An antibody Fv against a pneumococcal ABC transporter protein

Our target is an ABC transporter ATP-binding protein from Streptococcus pneumoniae, or possibly one domain of it. The site is made mostly of loops and is rich in acidic side chains.

Here is the target sequence: MATFIGRTNIIPANLEKRSDGAYIVFSDGYALRMPALDQVEEQAIHVSIRPEEFIKDESGDIEGTISDSVYLGLNTEYFIETGFASKIQVSEESTFEEELQKGNRIRLRINTQKLNIFSADGSQNLIKGVNHGM

And here is the starting antibody Fv: VH: QVKLVESGGGVVQPGRSLRLSCEASGFTFPNFRMHWVRQAPGKGLEWVAVIRADGNQKYYADSVKGRFTISRDNSKNTVFMQMDSLRAEDTAVYYCHRGTKISYTVYSYWGQGTLVTVSS VL: DIQMTQSPSTLSASVGDRVTITCRASQSVDKYLAWYQQKAGKAPKLLIYKASNLASGVPSRFSGSGSETDFTLTISSLQPDDVATYYCQQYLPESRTFGQGTKVEIK

A model of the two together, with the target as the first chain:
């Protein structure tokens, strides 16, 4: 289950090292290549993803189901169930004319350039020593 | 492919009523807001009304508030506009319109329109 | 309703000229501004959305700029195919309004 603290989703995952570098690996096996973590040792991590950094994308690798929505004026917030987390909060602009409803399927991608990656105890931001916007 | 077909236009006297219909296909109609836009002969475009995908919220241009009612039947992929107390200035081609999708390709879809003429 | 005021109402220019159309909103619409092209007898065609993004299939000679209340459509090199009436439209979630239109002609 994802934790929502402030305006961000906090999702447990693992940093794994593979032959081509560091990956963020979620509980269902979904994995993201993260070059910014190439110099960081394998460990349990928490991935902080703001609602607007989940992007609706028909070619996206994340499948989810809408469990609820809240209209907030210029933005609409969706609550989404995925294979690696429940109750993920996703924000999209309300000016887009497609309005997803409870039970609809959605595909997402993560804007990997705007993630924060923390040690499992939350004490360290694991990408702050990197010069890239990852 | 996206298709919008308007019907129900005609010639009526001032003060009378008409009901427009727009049948949609080629997309997941229940997930989209739908609009009516009109264009008087030789004049510019005028937005008239919008209805949200679930039908629960409706908004109107000031020029038609209280006289026009937008509605939808998601089981039939159809948008309606009930036009009451028609006036000469309501004479126009009425278009059903689906706005933009948020995918990597952005399109705006319009029907061919249905003509409403209000004259004595 | 939010009023959208376009200028000029009519524009006559030569092939190859840079053409600029402006649109002013009576109150802020953030960047939720679209530009449409309408040729005689045809339904409008979306050119620009979110003030500056080119819609699919639109030639790169079209561009848009601006935010809040002041917006501009530019055609960098006018072509005969660009003869049309152009409309700005605000598209905040709960309302829409069009500008009165700008007719572009080749002289």
């Amino acid at each position: 289950m994802a934790t929502f603290i402030g305006r961000t989703n906090i999702i447990p995952a693992n940093l794994e090292k593979r032959s081509d570098g560091a990956y963020i690996v979620f509980s269902d096996g979904y994995a993201l290549r993260m070059p910014a973590l190439d110099q960081v040792e394998e460990q349990a991590i928490h991935v902080s993803i703001r609602p607007e950094e989940f992007i609706k994308d028909e070619s996206g690798d994340i499948e989810g189901t809408i469990s609820d929505s809240v209209y907030l004026g210029l933005n609409t917030e969706y609550f989404i169930e995925t294979g690696f987390a429940s109750k993920i909060q996703v924000s999209e602009e309300s000016t887009f004319e497609e309005e997803l409803q409870k039970g609809n399927r959605i595909r997402l991608r993560i804007n990997t350039q705007k993630l924060n990656i923390f040690s499992a105890d939350g004490s360290q931001n694991l990408i702050k020593g990197v010069n890239h916007g990852m | 492919q996206v298709k919008l077909v308007e019907s129900g236009g005609g010639v009526v006297q001032p003060g009378r009523s008409l009901r427009l219909s727009c049948e949609a296909s080629g997309f997941t109609f229940p997930n989209f807001r739908m609009h009516w836009v009109r264009q008087a002969p030789g004049k510019g475009l005028e937005w008239v009304a919008v209805i949200r995908a679930d039908g629960n919220q409706k908004y109107y241009a000031d020029s038609v508030k209280g006289r026009f009612t937008i509605s939808r039947d998601n089981s039939k992929n159809t948008v309606f506009m009930q036009m009451d107390s028609l006036r000469a200035e309501d004479t126009a081609v009425y278009y059903c319109h689906r706005g933009t999708k948020i995918s990597y390709t952005v399109y705006s879809y319009w029907g061919q329109g249905t003509l409403v003429t209000v004259s004595s | 309703d939010i009023q959208m005021t376009q200028s000029p109402s009519t524009l006559s220019a030569s092939v190859g000229d840079r053409v600029t159309i402006t649109c002013r909103a009576s109150q802020s619409v953030d960047k939720y501004l679209a530009w449409y092209q309408q040729k005689a007898g045809k339904a409008p065609k979306l050119l620009i959305y979110k003030a500056s993004n080119l819609a699919s299939g639109v030639p790169s000679r079209f561009s848009g700029s601006g935010s809040e209340t002041d917006f501009t459509l530019t055609i960098s090199s006018l072509q005969p195919d660009d003869v049309a009436t152009y409309y700005c439209q605000q598209y905040l979630p709960e309302s829409r309004t069009f500008g009165q239109g700008t007719k572009v002609e080749i002289k």

Binder residues carry the prefix H: or L: for the heavy or light chain, and target residues have no prefix. Numbering runs sequentially along each chain. The site includes the stretch from E93 to Q101, along with K56 to S59, Y71, G73, L74 and N104.

Every structure and outcome we discuss is computed, and none is measured. Each round makes replacements in the best design so far, which we call the parent sequence.

Round 1 tries P to Y at position H:30, in CDR-H1, and the replacement is predicted to be tolerated. Both residues hydrogen-bond to Q101 through the backbone, which may be why the side chain matters little. H:N31 gains hydrogen bonds to N104 and the E99 backbone, without a net benefit, so the parent sequence stays.

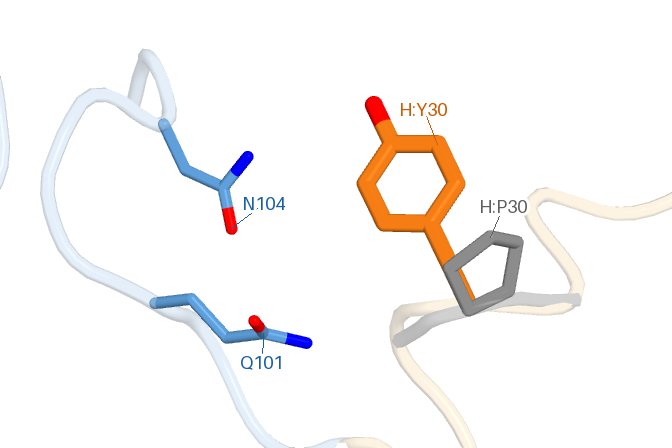
P to Y at position H:30, with the old side chain in gray, the new one in orange, and target residues Q101 and N104 in blue. Here and below, any dashes link polar atoms that lie close in one sampled model; the discussion ignores those that don't recur across predictions.

Round 2 pairs N to D at position H:31 with F to L at position H:32, and is inferior by the score. In the parent sequence, H:N31 shares a backbone hydrogen bond with E99, and H:F32 rests against E97 and E98. The variant cannot be placed reliably on the target. Either the added negative charge or the missing ring could be responsible, and we keep neither replacement.

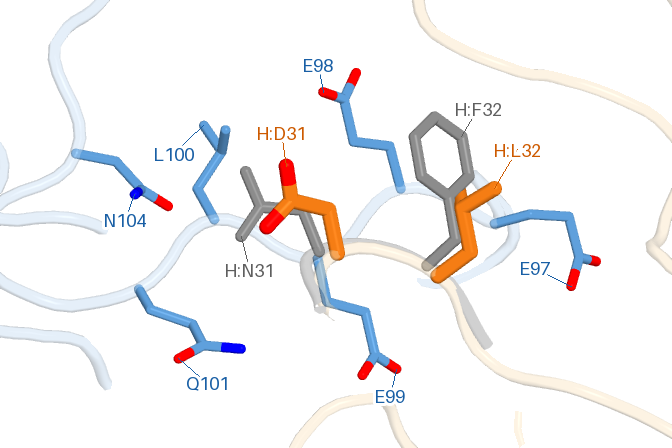
N to D at position H:31 and F to L at position H:32, near E97, E98 and E99.

Round 3 combines N to V at position H:31, A to D at position H:53 and Y to F at position H:104, a set predicted to be severely damaging. Beforehand, H:N31 and H:A53 both engage E99, while H:Y104 only grazes D57. Afterwards, no dependable binding arrangement emerges. An aspartate beside E99 might be repelled, but we cannot separate the three effects.

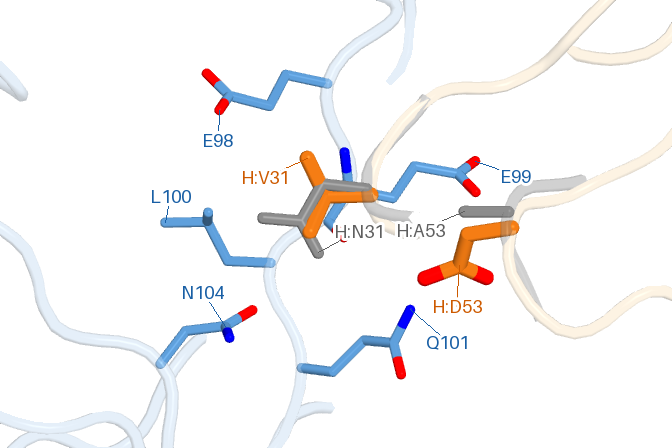
N to V at position H:31 and A to D at position H:53, laid onto the earlier design's pose near E98, E99 and Q101.

In round 4, N to M at position H:31 comes alone, and it is inferior by the score. The modelled placement is again uncertain. This suggests that the small polar amide suits the spot better than a long hydrophobic chain, although the original backbone bond to E99 does not by itself explain that preference.

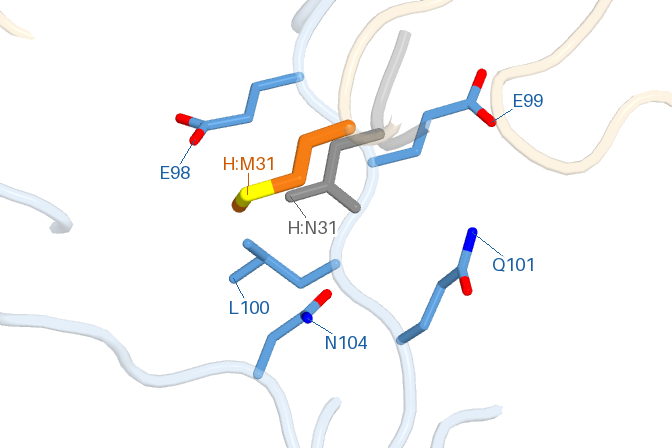
N to M at position H:31, beside E99, Q101 and N104.

Round 5 takes us to CDR-H2, where A to T at position H:53 is predicted to be tolerated. Like alanine, threonine lies against E99 and hydrogen-bonds to it, now through its hydroxyl instead of its backbone. Elsewhere, H:Y104 engages S59, and H:R52 loses its packing against E99. It looks like an even trade, and we stay with the starting design.

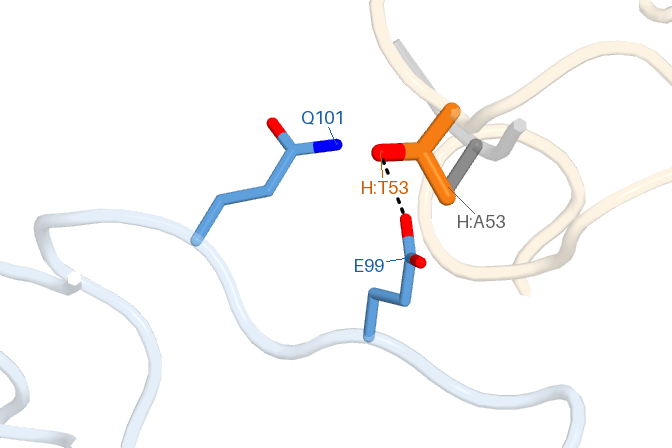
A to T at position H:53, with E99 and Q101.

Round 6 makes R to S at position H:33 and Y to D at position L:32, and is far inferior by the score. H:R33 normally forms a salt bridge with E99 and hydrogen-bonds to the target backbone at S94 and E97. L:Y32 hydrogen-bonds to E93 and leans on T95. The variant has no trustworthy docked structure. Removing a positive charge while adding a negative one plausibly clashes with this acidic surface, though we cannot divide the blame.

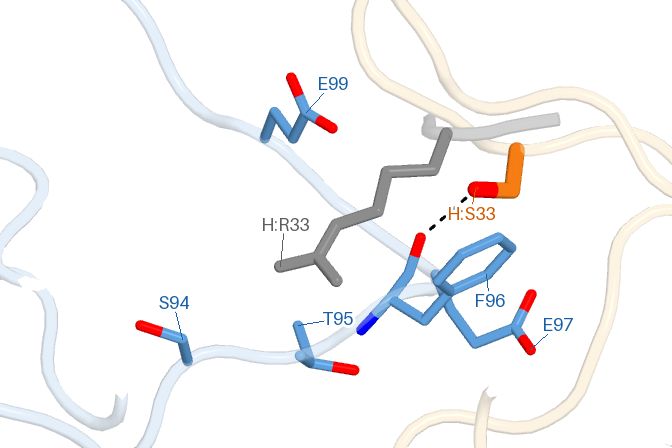
R to S at position H:33, near S94, E97 and E99.

Round 7 changes CDR-H3, with G to M at position H:99 and Y to G at position H:104, and the pair is predicted to be advantageous. Where H:G99 hardly reaches E97, methionine settles against F96 and hydrogen-bonds to E97 through its backbone, while H:T100 gives up its own bond there. Position H:104 loses only a marginal touch on D57. Meanwhile H:K101 meets F96, H:R98 meets E97, and H:N31 bonds to N104. Covering the hydrophobic F96 ring may help, but neither replacement is tested alone. Both enter the parent sequence.

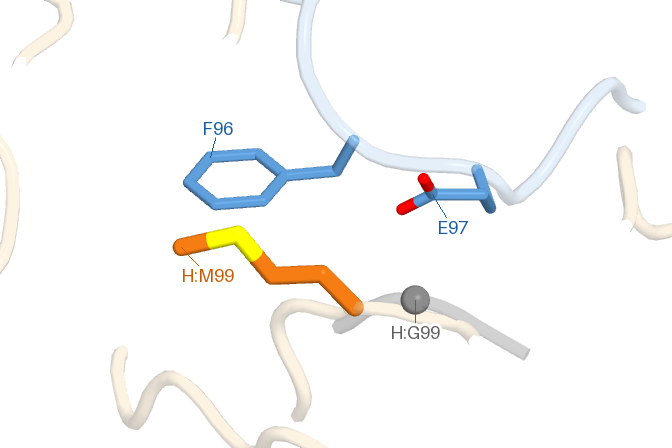
G to M at position H:99, beside F96 and E97.

In round 8, A to I at position H:53 is superior by the score. The backbone bond to E99 goes, but the larger side chain lies along both E99 and Q101, and H:P30 and H:N31 gain hydrogen bonds to Q101. Some packing by H:R52 and L:P93 is lost. Isoleucine may fill space that alanine and threonine leave open, and we carry it forward.

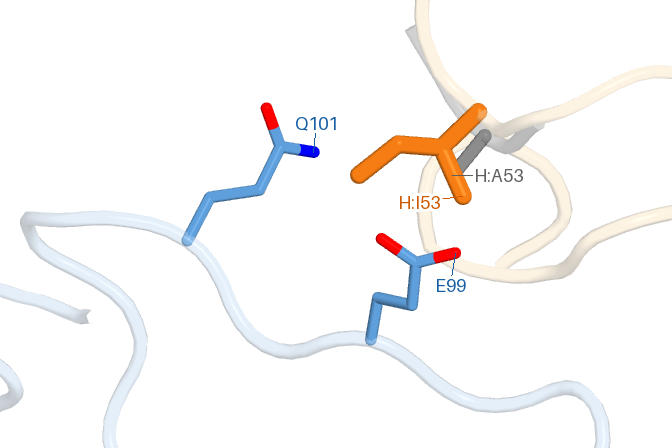
A to I at position H:53, with E99 and Q101.

Round 9 tests P to T at position L:93, in CDR-L3, which is predicted to be damaging. Proline sits against T95, whereas threonine keeps no consistent contact. H:M99 also loses a backbone hydrogen bond to E97, although H:R33 gains a salt bridge there. Proline's rigidity may help shape this loop, and the parent sequence retains it.

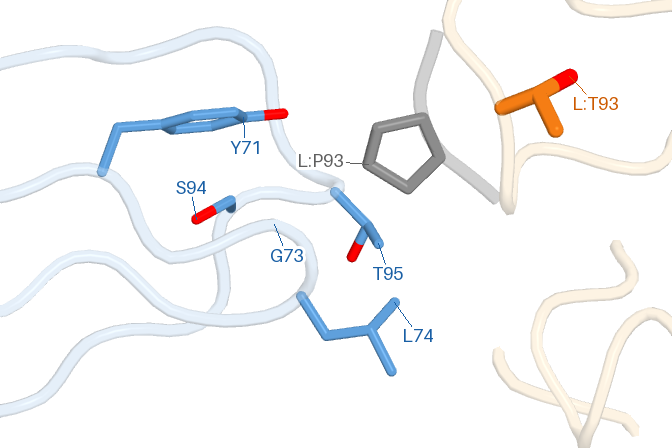
P to T at position L:93, near L74, S94 and T95.

With N to P at position H:31, round 10 is far inferior by the score. By now, the asparagine hydrogen-bonds to Q101 and N104 as well as to the E99 backbone. Proline merely brushes E99, and H:P30, H:H35 and H:M99 lose contacts too. It has no side-chain amide and restricts the backbone, which probably disturbs the fit of the loop.

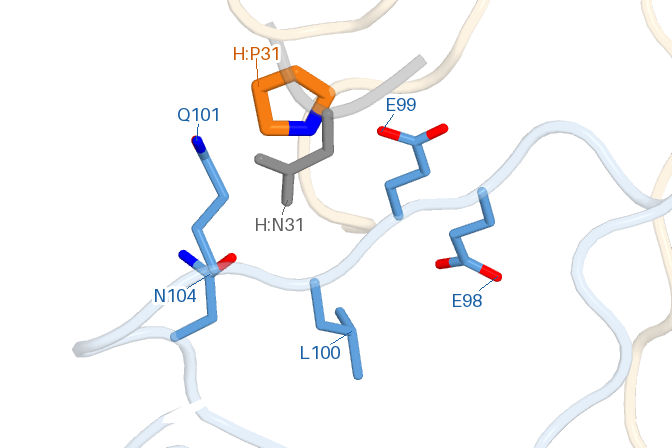
N to P at position H:31, beside E99, Q101 and N104.

Round 11 brings F to W at position H:32, and this is predicted to be damaging. Tryptophan rests against E97 and E98 just as phenylalanine does, so the contacts offer no explanation. The larger ring may simply fit less well, and phenylalanine stays.

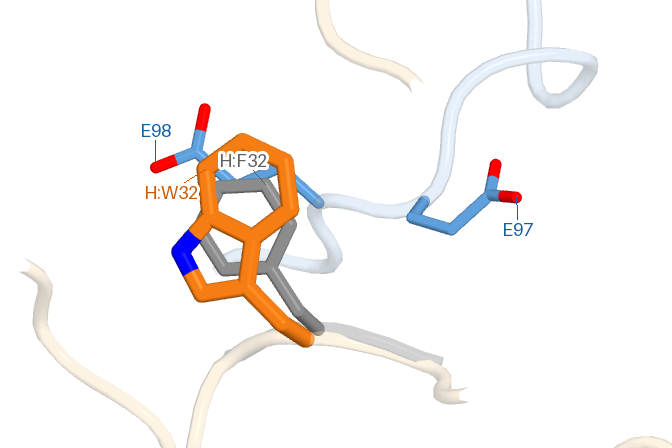
F to W at position H:32, with E97 and E98.

Round 12 tries N to D at position H:31 on its own, and the variant is far inferior by the score. Aspartate has almost the same shape and keeps the backbone bond with E99. However, the bonds to Q101 and N104 disappear, as does the bond from H:P30 to Q101, and a negative charge now sits near E98. Taken with the other variants here, this suggests a need for a neutral amide that can both donate and accept hydrogen bonds.

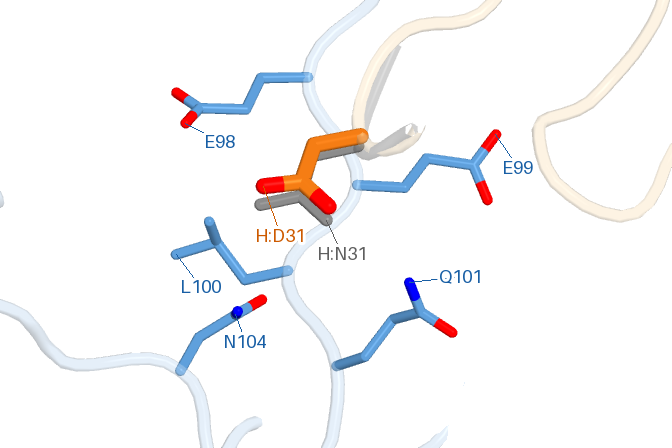
N to D at position H:31, near E98, E99, Q101 and N104.

Round 13 joins R to G at position H:33 with M to G at position H:99, and the combination is predicted to be severely damaging. H:G33 keeps the backbone bond with E97, but loses the E99 salt bridge and the bonds to the S94 and F96 backbone. H:G99 scarcely reaches F96 or E97. H:V50 and H:R52 now meet F96, while H:F32 and H:H35 lose interactions with E97. Either missing side chain could account for the drop, and we retain both.

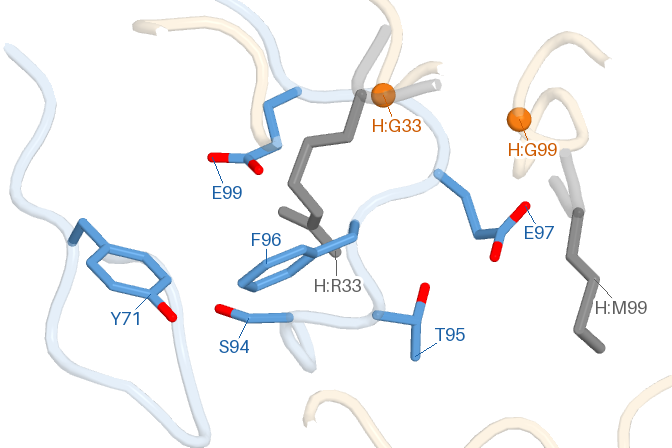
R to G at position H:33 and M to G at position H:99, near S94, F96, E97 and E99.

In round 14, Y to R at position L:91, in CDR-L3, is predicted to be advantageous. Tyrosine lies against T95 and F96, whereas arginine hydrogen-bonds with T95 and forms a salt bridge with E97. Elsewhere, L:K31 pairs with E93 and CDR-H3 meets D57 and E58, while the neighbors in CDR-L3 lose contacts with Y71, L74 and T95. Matching the charge of E97 is a likely source of the gain. Arginine joins the parent sequence.

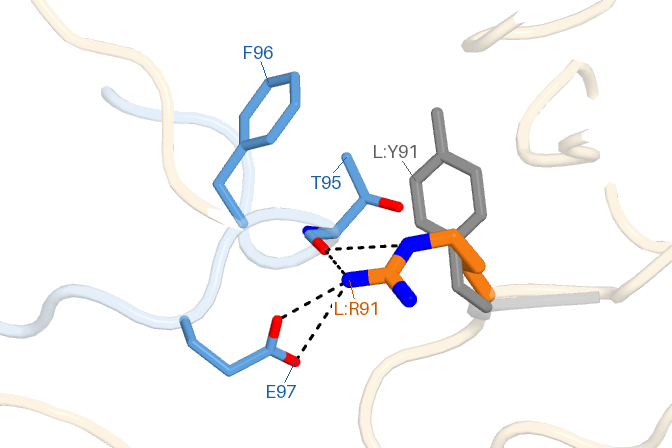
Y to R at position L:91, beside T95, F96 and E97.

Round 15 puts D to L at position L:30, in CDR-L1, and comes out level by the score. Leucine nestles against L74, which aspartate only skims. That is a reasonable hydrophobic pairing, but an added contact need not improve a design, and the parent sequence is unchanged.

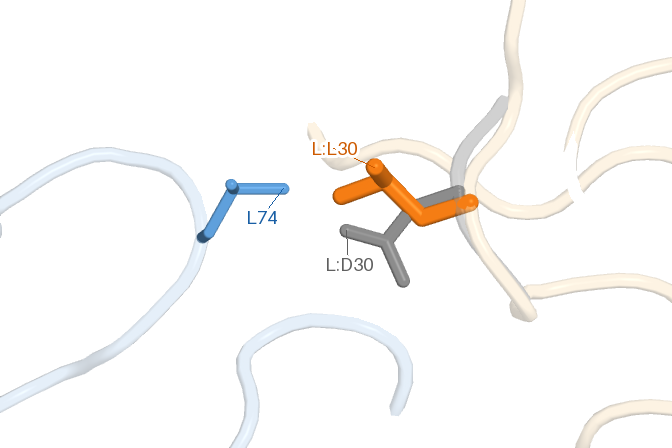
D to L at position L:30, next to target residue L74.

Round 16 combines P to S at position H:30, T to N at position H:105 and L to V at position L:92, and is superior by the score. H:S30 makes a backbone hydrogen bond to Q101, which proline by this stage hardly touches. L:V92 turns a glancing contact with L74 into close packing, while position H:105 has no lasting contact before or after. L:E94 engages Y71 again, and H:R33 and L:P93 lose some packing. The edges of the interface may fit better, but no single replacement can take the credit. All three are kept.

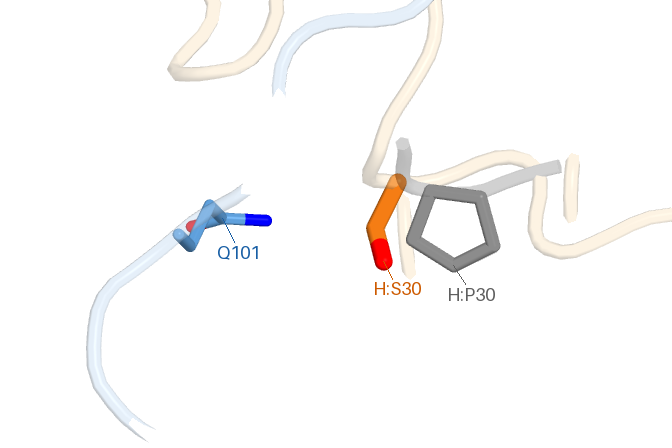
P to S at position H:30, next to Q101.

That gives us the best design of the run, far superior to the start by the score and with a confidently predicted interface. It carries H:S30, H:I53, H:M99, H:G104, H:N105, L:R91 and L:V92.

Here is its sequence: VH: QVKLVESGGGVVQPGRSLRLSCEASGFTFSNFRMHWVRQAPGKGLEWVAVIRIDGNQKYYADSVKGRFTISRDNSKNTVFMQMDSLRAEDTAVYYCHRMTKISGNVYSYWGQGTLVTVSS VL: DIQMTQSPSTLSASVGDRVTITCRASQSVDKYLAWYQQKAGKAPKLLIYKASNLASGVPSRFSGSGSETDFTLTISSLQPDDVATYYCQQRVPESRTFGQGTKVEIK

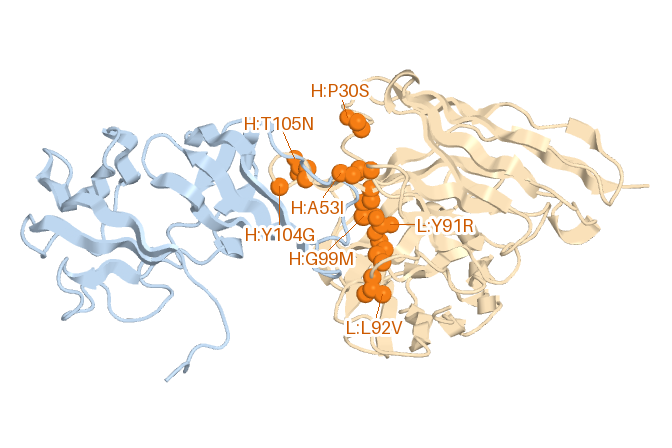
The whole final complex, with the target in pale blue, the binder in pale orange, and side chains that differ from the start as orange spheres.

So what does this target want from a binder? The predictions favor positive charges facing its glutamates: H:R33 and H:R52 at E99, L:R91 and L:R96 at E97, and L:K31 and L:K50 at E93. They also favor hydrogen bonds along the backbone of the target loop, and asparagine at H:31, whose amide reaches Q101 and N104. H:H35 and L:Y32 add hydrogen bonds to E97 and E93, respectively. Of these positions, only H:31 and L:91 are tested singly.

Around that polar center, the predictions favor hydrophobic side chains of a suitable size: phenylalanine at H:32 against E97 and E98, isoleucine at H:53 against E99 and Q101, and proline at L:93 beside G73 and L74. Methionine at H:99 over F96 and valine at L:92 against L74 fit the same pattern, though their support comes from combined replacements. Position H:30 works through its backbone and appears more permissive.

The predictions argue against replacing H:N31, especially with aspartate or proline, and against enlarging H:F32 or giving up L:P93. With less certainty, since those replacements mostly come in groups, they also argue against removing H:R33 or bringing new acidic side chains close to the target's glutamates.